# Substitutions in a minibinder against an Escherichia coli autotransporter

The target was the outer membrane autotransporter domain protein of Escherichia coli.

Target sequence, possibly a single domain: MNISNQGLVVSNGGSSLGYGETGVGNVSITTGGMWEVNKNVYTTIGVAGVGNLNISDGGKFVSQNITFLGDKASGIGTLNLMDATSSFDTVGINVGNFW

Starting minibinder sequence: MKKNKVKIKVGDKTSSYTLDPNLSDEEALKIKYDILDLLGLDAEEDGVTFMYFSAKFDDDFYNSFQFLFPKPIRIKAQ

Modelled complex:
């Protein structure tokens, strides 16, 4: 999924990148795009598969909740905050997780 | 067996972490401070609550570095 040209995506449900062991989830937020996550939901980058979140060129990710990088033992989570104009807002970060 | 990898890239800095249930306390503290440095955060100044969870079961393990903030915090590349 690509969020660009000052586009806005608002998530009101749980968001997972790379849910299944063979899954690959990629999100790119660039060119002033924004992904906003509701405070009642978690965002997980790499549940059991590969999750990649890339933020560049004024892109913004805004969450009022915890963001997980790596969830299950097989999960691989990557957060790439590429430049000084881009931001990643969260109220918590969990690195690694439980099998 | 299964191994987690987490990669965090902030600007020119890149760090990768492989989960290991056999980390010493000293190794776990190094990882904590490496992550805080990568994110541009100071535990006391930014009010970060840190929790490290580690447990082993027969064929499984649980390993987590959790950082909680009292208010939403903005992380930017330097």
């Amino acid at each position: 999924m690509n969020i660009s040209n000052q586009g806005l995506v608002v998530s009101n449900g749980g968001s997972s990148l790379g849910y299944g062991e063979t899954g690959v989830g990629n999100v790119s937020i660039t060119t002033g795009g924004m992904w906003e996550v509701n405070k009642n939901v978690y965002t997980t980058i790499g549940v059991a598969g590969v999750g990649n979140l890339n933020i560049s060129d004024g892109g913004k990710f805004v969450s009022q909740n915890i963001t997980f990088l790596g969830d299950k033992a097989s999960g691989i989570g990557t957060l790439n905050l590429m430049d000084a104009t881009s931001s990643f807002d969260t109220v918590g970060i969990n690195v690694g997780n439980f099998w | 067996m299964k191994k987690n990898k987490v990669k965090i890239k902030v600007g020119d800095k890149t760090s990768s972490y492989t989960l290991d249930p056999n980390l010493s306390d000293e190794e776990a503290l190094k990882i904590k401070y490496d992550i805080l440095d990568l994110l541009g955060l100071d535990a006391e100044e930014d009010g970060v609550t840190f929790m490290y969870f580690s447990a082993k079961f027969d064929d499984d393990f649980y390993n987590s570095f959790q950082f909680l903030f009292p208010k939403p915090i903005r992380i930017k590349a330097q």

All structures and binding outcomes described here were predicted by computation, and none was measured in an experiment.

Step 1. Pro72Asn, in a binder loop, was predicted to diminish binding relative to the starting design, which remained the reference, meaning the best design so far. The proline had rested against target Val91, whereas the asparagine variant could not be placed reliably on the target. Proline offers both a nonpolar ring and a constrained backbone, and losing either may have mattered.

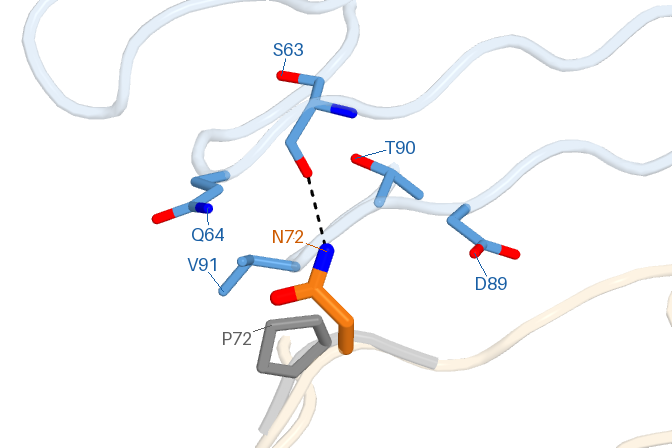
Pro72Asn, with the old side chain in gray, the new one in orange, and target Ser63, Gln64, Asp89, Thr90 and Val91 in blue. In every panel, a dashed line is a polar contact in that particular model; the text follows the consensus of the predictions, so the two can differ.

Step 2. Together, Lys9Asn and Ala77Pro were predicted to boost binding greatly, and this design became the reference. In binder strand 1, Asn9 kept the lysine's backbone hydrogen bonds to target Leu79 and Leu81 and its contact with Asn80. Near the binder's C terminus, Ala77 had met only target Asp83, while Pro77 lay along Leu81, Met82, Asp83 and Ala84. The ring's broader fit was a plausible source of the gain, although neither substitution was tested alone.

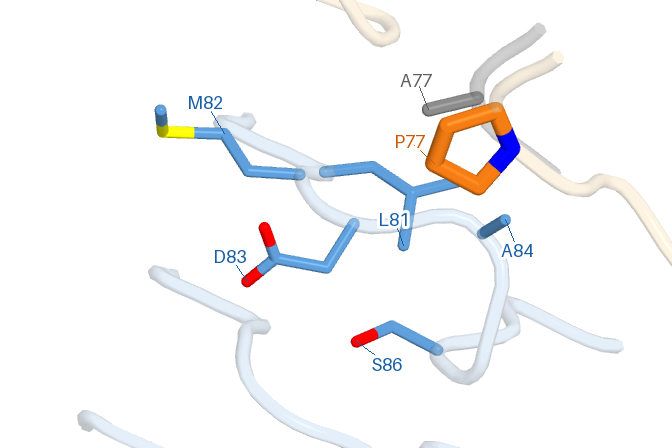
Ala77Pro beside target Leu81, Met82, Asp83, Ala84 and Ser86.

Step 3. Lys5Ile with Arg74Lys left predicted binding essentially unchanged, so the reference stood. Ile5, in binder strand 1, preserved the backbone bonds to target Gly75 and Gly77 and added a nonpolar contact with Ile76. In strand 5, Lys74 kept the positive charge and, like the arginine, touched target Ser87 and formed a salt bridge with Asp89. Other contacts came and went with no evident net benefit.

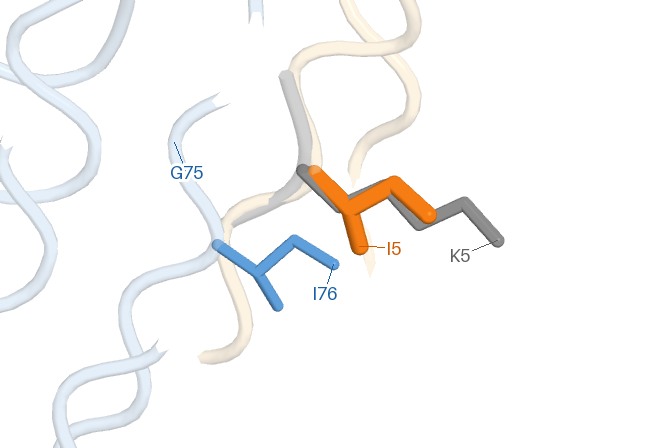
Lys5Ile with target Gly75 and Ile76.

Step 4. Asn63Asp and Phe65Gln, both in binder strand 4, were predicted to diminish binding sharply and were discarded. Their respective backbone bonds to target Asn97 and Val95 survived, but neighboring binder residues Phe61 and Gln66 lost hydrogen bonds to target Asn97 and Asn94. A new negative charge, or a polar amide in place of an aromatic ring, may have unsettled the strand; the two effects could not be separated.

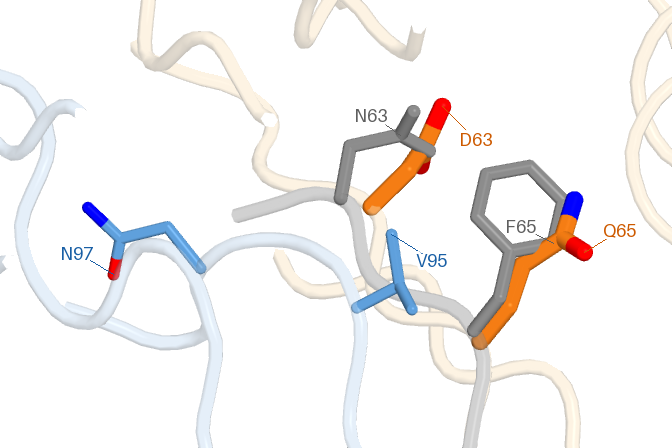
Phe65Gln and Asn63Asp alongside target Val95 and Asn97.

Step 5. Combining Pro72His with Ile75Thr was predicted to diminish binding, and neither was kept. Where the proline had touched only target Val91, His72 also reached Thr90 and hydrogen-bonded to Gln64, Asp89 and the Ser63 backbone. Thr75, in strand 5, retained the isoleucine's contacts with target Leu81 and Phe88. However, binder Ile73 lost its backbone bond to target Thr90, and binder Lys76 its bond to target Ala84. The new polar contacts may have been poor compensation for disturbed strand pairing.

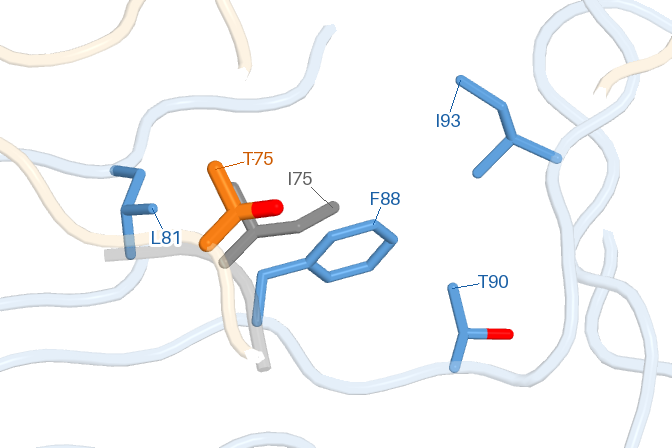
Ile75Thr among target Leu81, Phe88, Thr90 and Ile93.

Step 6. Phe67Tyr was predicted to diminish binding, leaving the reference in place. Phe67, in binder strand 4, had shared a backbone hydrogen bond with target Ile93. With tyrosine the binder shifted, position 67 made no lasting contact, and Leu39 in the binder's helix also lost touch with Ile93. Tyrosine differs only by a hydroxyl, so the ring's surroundings perhaps lacked the room or the hydrogen-bonding partner that this group needs.

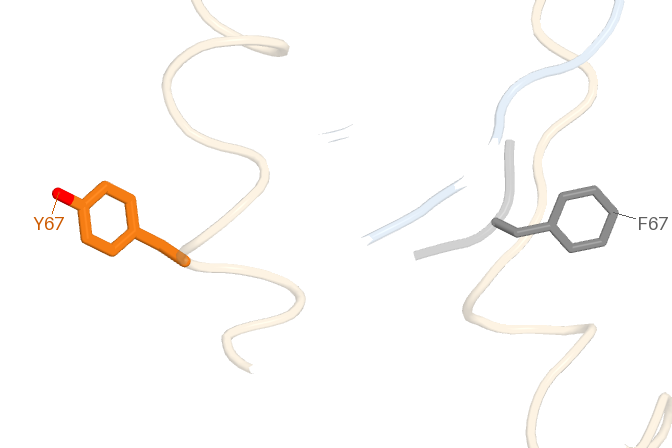
Phe67Tyr, with the old binder overlaid on the new pose and no target residue near enough to draw.

Step 7. Predicted binding held about level with Phe53Val, which was not adopted. In this reference, Phe53 of binder strand 3 had no consistent contact with the target, and the valine only grazed target Phe98. Binder Phe61 lost its backbone bond to target Asn97, but a smaller hydrophobic side chain appeared tolerable at position 53.

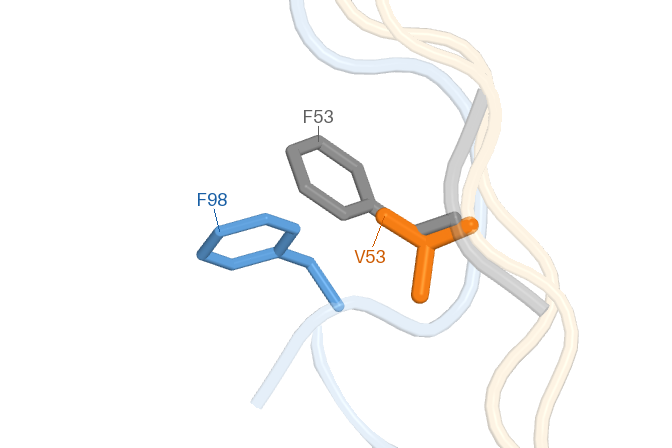
Phe53Val near target Phe98.

Step 8. The pair Asn9Ser and Tyr17Asp was predicted to diminish binding and was set aside. Ser9 reproduced the asparagine's contacts with target Leu79, Asn80 and Leu81. In binder strand 2, Tyr17 had leaned on target Val95 and Gly96, and Asp17 held neither. A short, charged side chain suits such a nonpolar patch poorly, making Tyr17Asp the likelier cause, though it was not isolated.

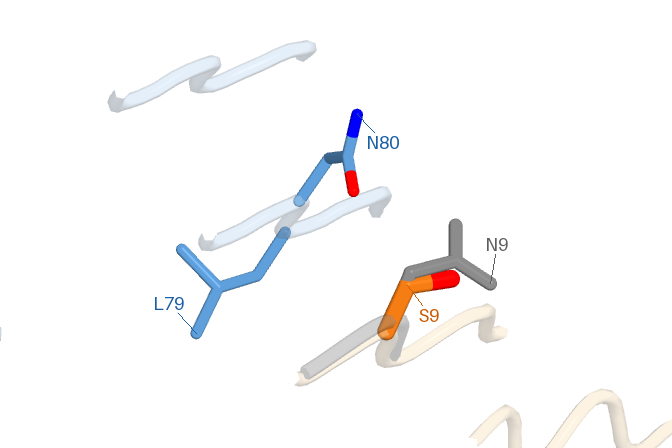
Asn9Ser next to target Leu79 and Asn80.

Step 9. Lys5Ile, now paired with Ala55Lys, was predicted to boost binding, and both entered the reference. Ile5 again added contact with target Ile76, and its branched side chain is of a kind well suited to strands. Position 55, in binder strand 3, made no persistent target contact as either alanine or lysine. Since Lys5Ile had brought no gain alongside Arg74Lys, the accompanying substitution seemed to matter, but the contacts did not show how.

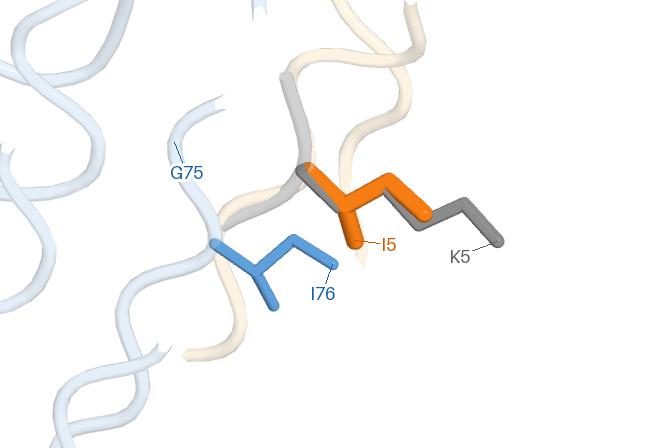
Lys5Ile shown with target Gly75 and Ile76.

Step 10. On its own, Ile73Gln was predicted to diminish binding severely, and the reference was retained. Both residues, in binder strand 5, made the same backbone bond to target Thr90. Elsewhere, binder Asn4 lost hydrogen bonds to the backbones of target Gly70 and Asn97. The local contacts did not explain so large an effect; possibly the hydrophobic isoleucine helped hold the binder's own strand in shape.

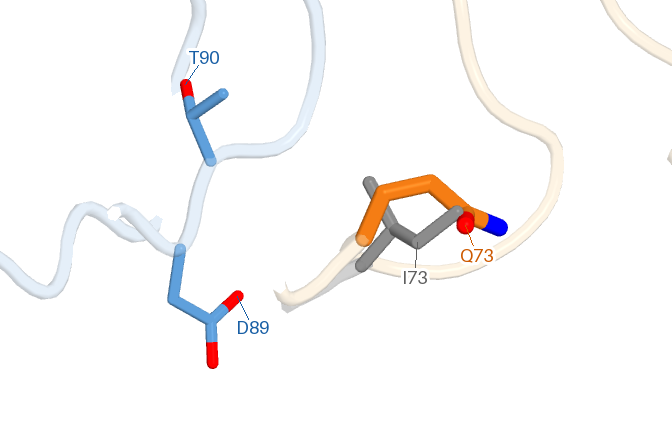
Ile73Gln beside target Asp89 and Thr90.

Step 11. Phe53Glu together with Ile73Gln was predicted to diminish binding, so neither went forward. Binder Phe53, which in the current reference lay against target Phe98, lost that contact as glutamate, while Gln73 again kept the backbone bond to target Thr90. The decline was milder than with Ile73Gln alone, for reasons the contacts left unclear.

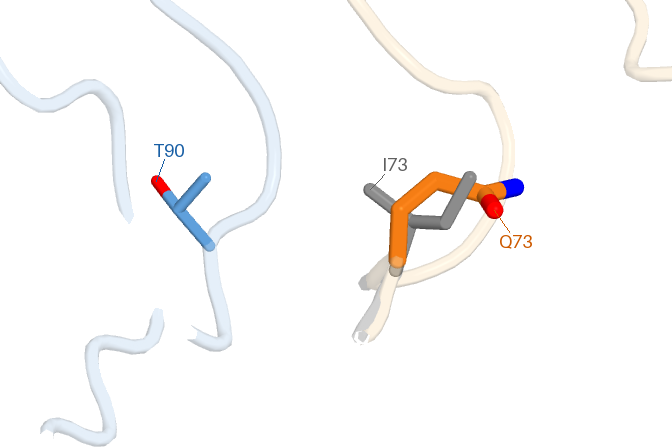
Ile73Gln with target Thr90.

Step 12. Tested singly, Phe53Glu was predicted to diminish binding and was dropped. The contact with target Phe98 disappeared again, as did one between binder Ser64 and target Gly96. Valine had been tolerated here in an earlier reference, which suggested that the position needed nonpolar character more than an aromatic ring as such.

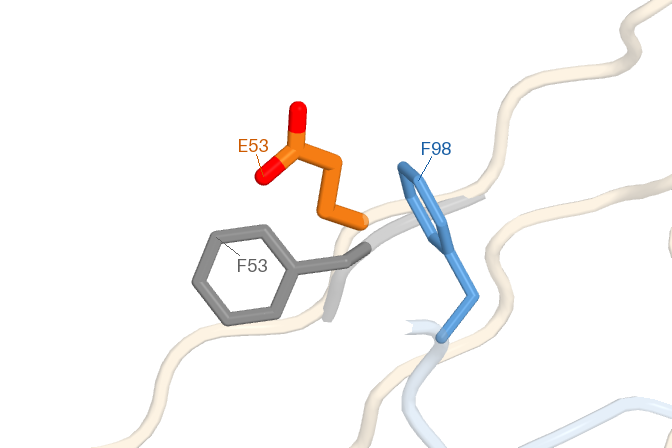
Phe53Glu near target Phe98.

Step 13. Phe67Leu and Phe69Leu were jointly predicted to diminish binding, and the reference kept both phenylalanines. Leu67 maintained the backbone bond to target Ile93 and added contact with Gly92 and Ile93. In the following binder loop, Leu69 still bonded to the backbone of target Val91 but no longer covered Thr90, Val91 and Gly92. A flat ring may fit better over the surface that a glycine leaves open, although either substitution could have been responsible.

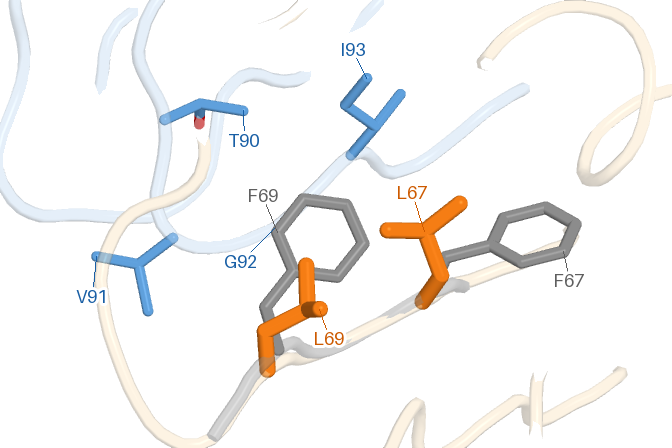
Phe69Leu and Phe67Leu along target Thr90, Val91, Gly92 and Ile93.

Step 14. Phe61Glu with Gln78Glu made no appreciable difference to predicted binding, and the reference stayed. Glu61, in binder strand 4, gave up the phenylalanine's contact with target Ala73 but kept its backbone bond to Asn97. The binder's terminal residue 78 only brushed target Ala84 in either form. Both sites appeared peripheral enough to accept a negative charge.

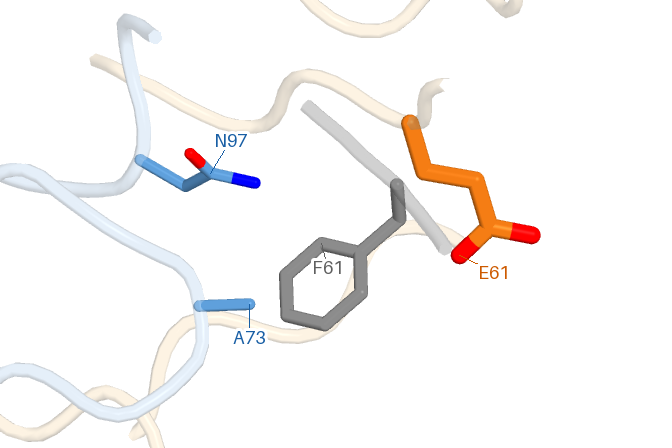
Phe61Glu with target Ala73 and Asn97.

Step 15. Asn9Phe plus Asn63Met was predicted to diminish binding and was not carried forward. Phe9 kept the backbone pairing and reached target Thr78, but forfeited a hydrogen bond that Asn9 made to target Asn80 in this reference. Met63 lost the backbone bond to target Asn97 and merely skimmed Val95, Gly96 and Asn97. The added nonpolar bulk probably failed to repay the lost bonds, though each substitution's share was unknown.

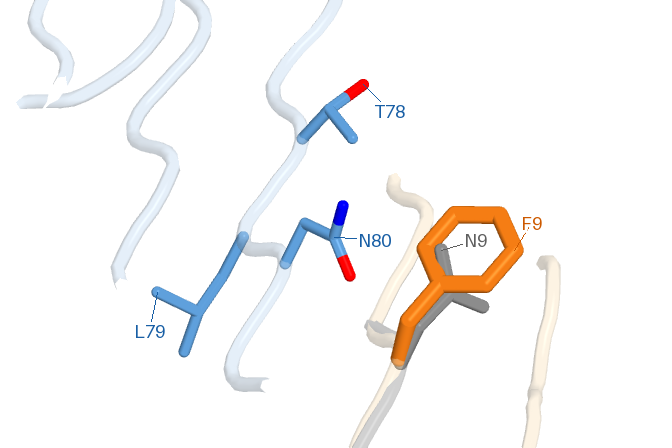
Asn9Phe beside target Thr78, Leu79 and Asn80.

Step 16. Pro21Gly was predicted to boost binding, and the variant became the reference. Neither residue at this binder loop position engaged the target steadily. Elsewhere, binder Tyr62 gained contacts with target Ala73 and Asn97, while binder Asn4, Ile8 and Phe61 lost contacts with target Gly96, Leu69 and Ala73, respectively. Glycine's flexibility may have let the binder settle differently, but the contacts offered no direct explanation.

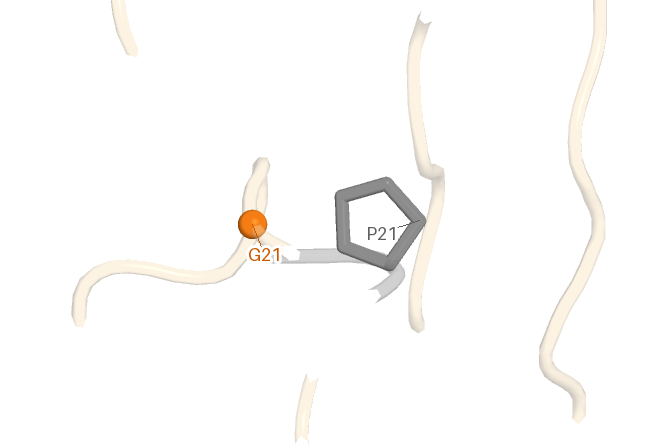
Pro21Gly, with the old binder superimposed on the new pose and no target residue close enough to show.

The best design overall was the one from step 16, carrying Lys5Ile, Lys9Asn, Pro21Gly, Ala55Lys and Ala77Pro. Together these were predicted to boost binding greatly over the start, and the interface was modelled with confidence.

Final minibinder sequence: MKKNIVKINVGDKTSSYTLDGNLSDEEALKIKYDILDLLGLDAEEDGVTFMYFSKKFDDDFYNSFQFLFPKPIRIKPQ

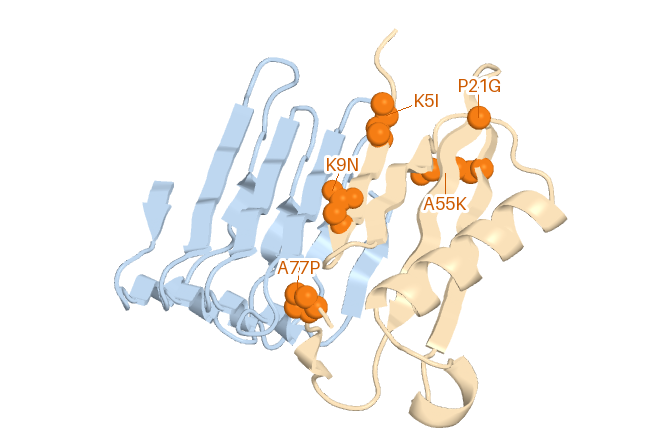
The whole final complex, with the target in pale blue, the binder in pale orange and the side chains that differ from the start as orange spheres.

The predictions favored a binder that paired its backbone with the target's. Binder positions 5, 7, 9 and 11 bonded along target Gly75 to Leu81, while positions 63, 65, 67, 69, 73 and 75 ran from target Asn97 back to Phe88. Binder Asn4 fastened the target loop around Ala73, and binder Val6, Leu19, Ile35 and Leu39 covered a nonpolar surface formed by target Leu69, Ile93 and Val95.

Among binder side chains, the favored designs had isoleucine at 5, 73 and 75, phenylalanine at 65, 67 and 69, proline at 72 and 77, and a small polar asparagine at 9 and 63. Of these, only positions 67, 72 and 73 were tested singly. Position 53 appeared to need a nonpolar residue facing target Phe98, and either arginine or lysine at 74 paired with target Asp89. Away from the interface, glycine was preferred to proline at 21, and lysine at 55 came as part of a favorable pair.

The predictions argued against polar replacements at binder positions 72 and 73, a negative charge at 53 and an added hydroxyl at 67. Less certainly, they disfavored polar residues at 65 and 75, aspartate at 17 and the loss of the ring at 69. Overall, they favored keeping both the strand pairing and the hydrophobic side chains along it over trading either for new contacts.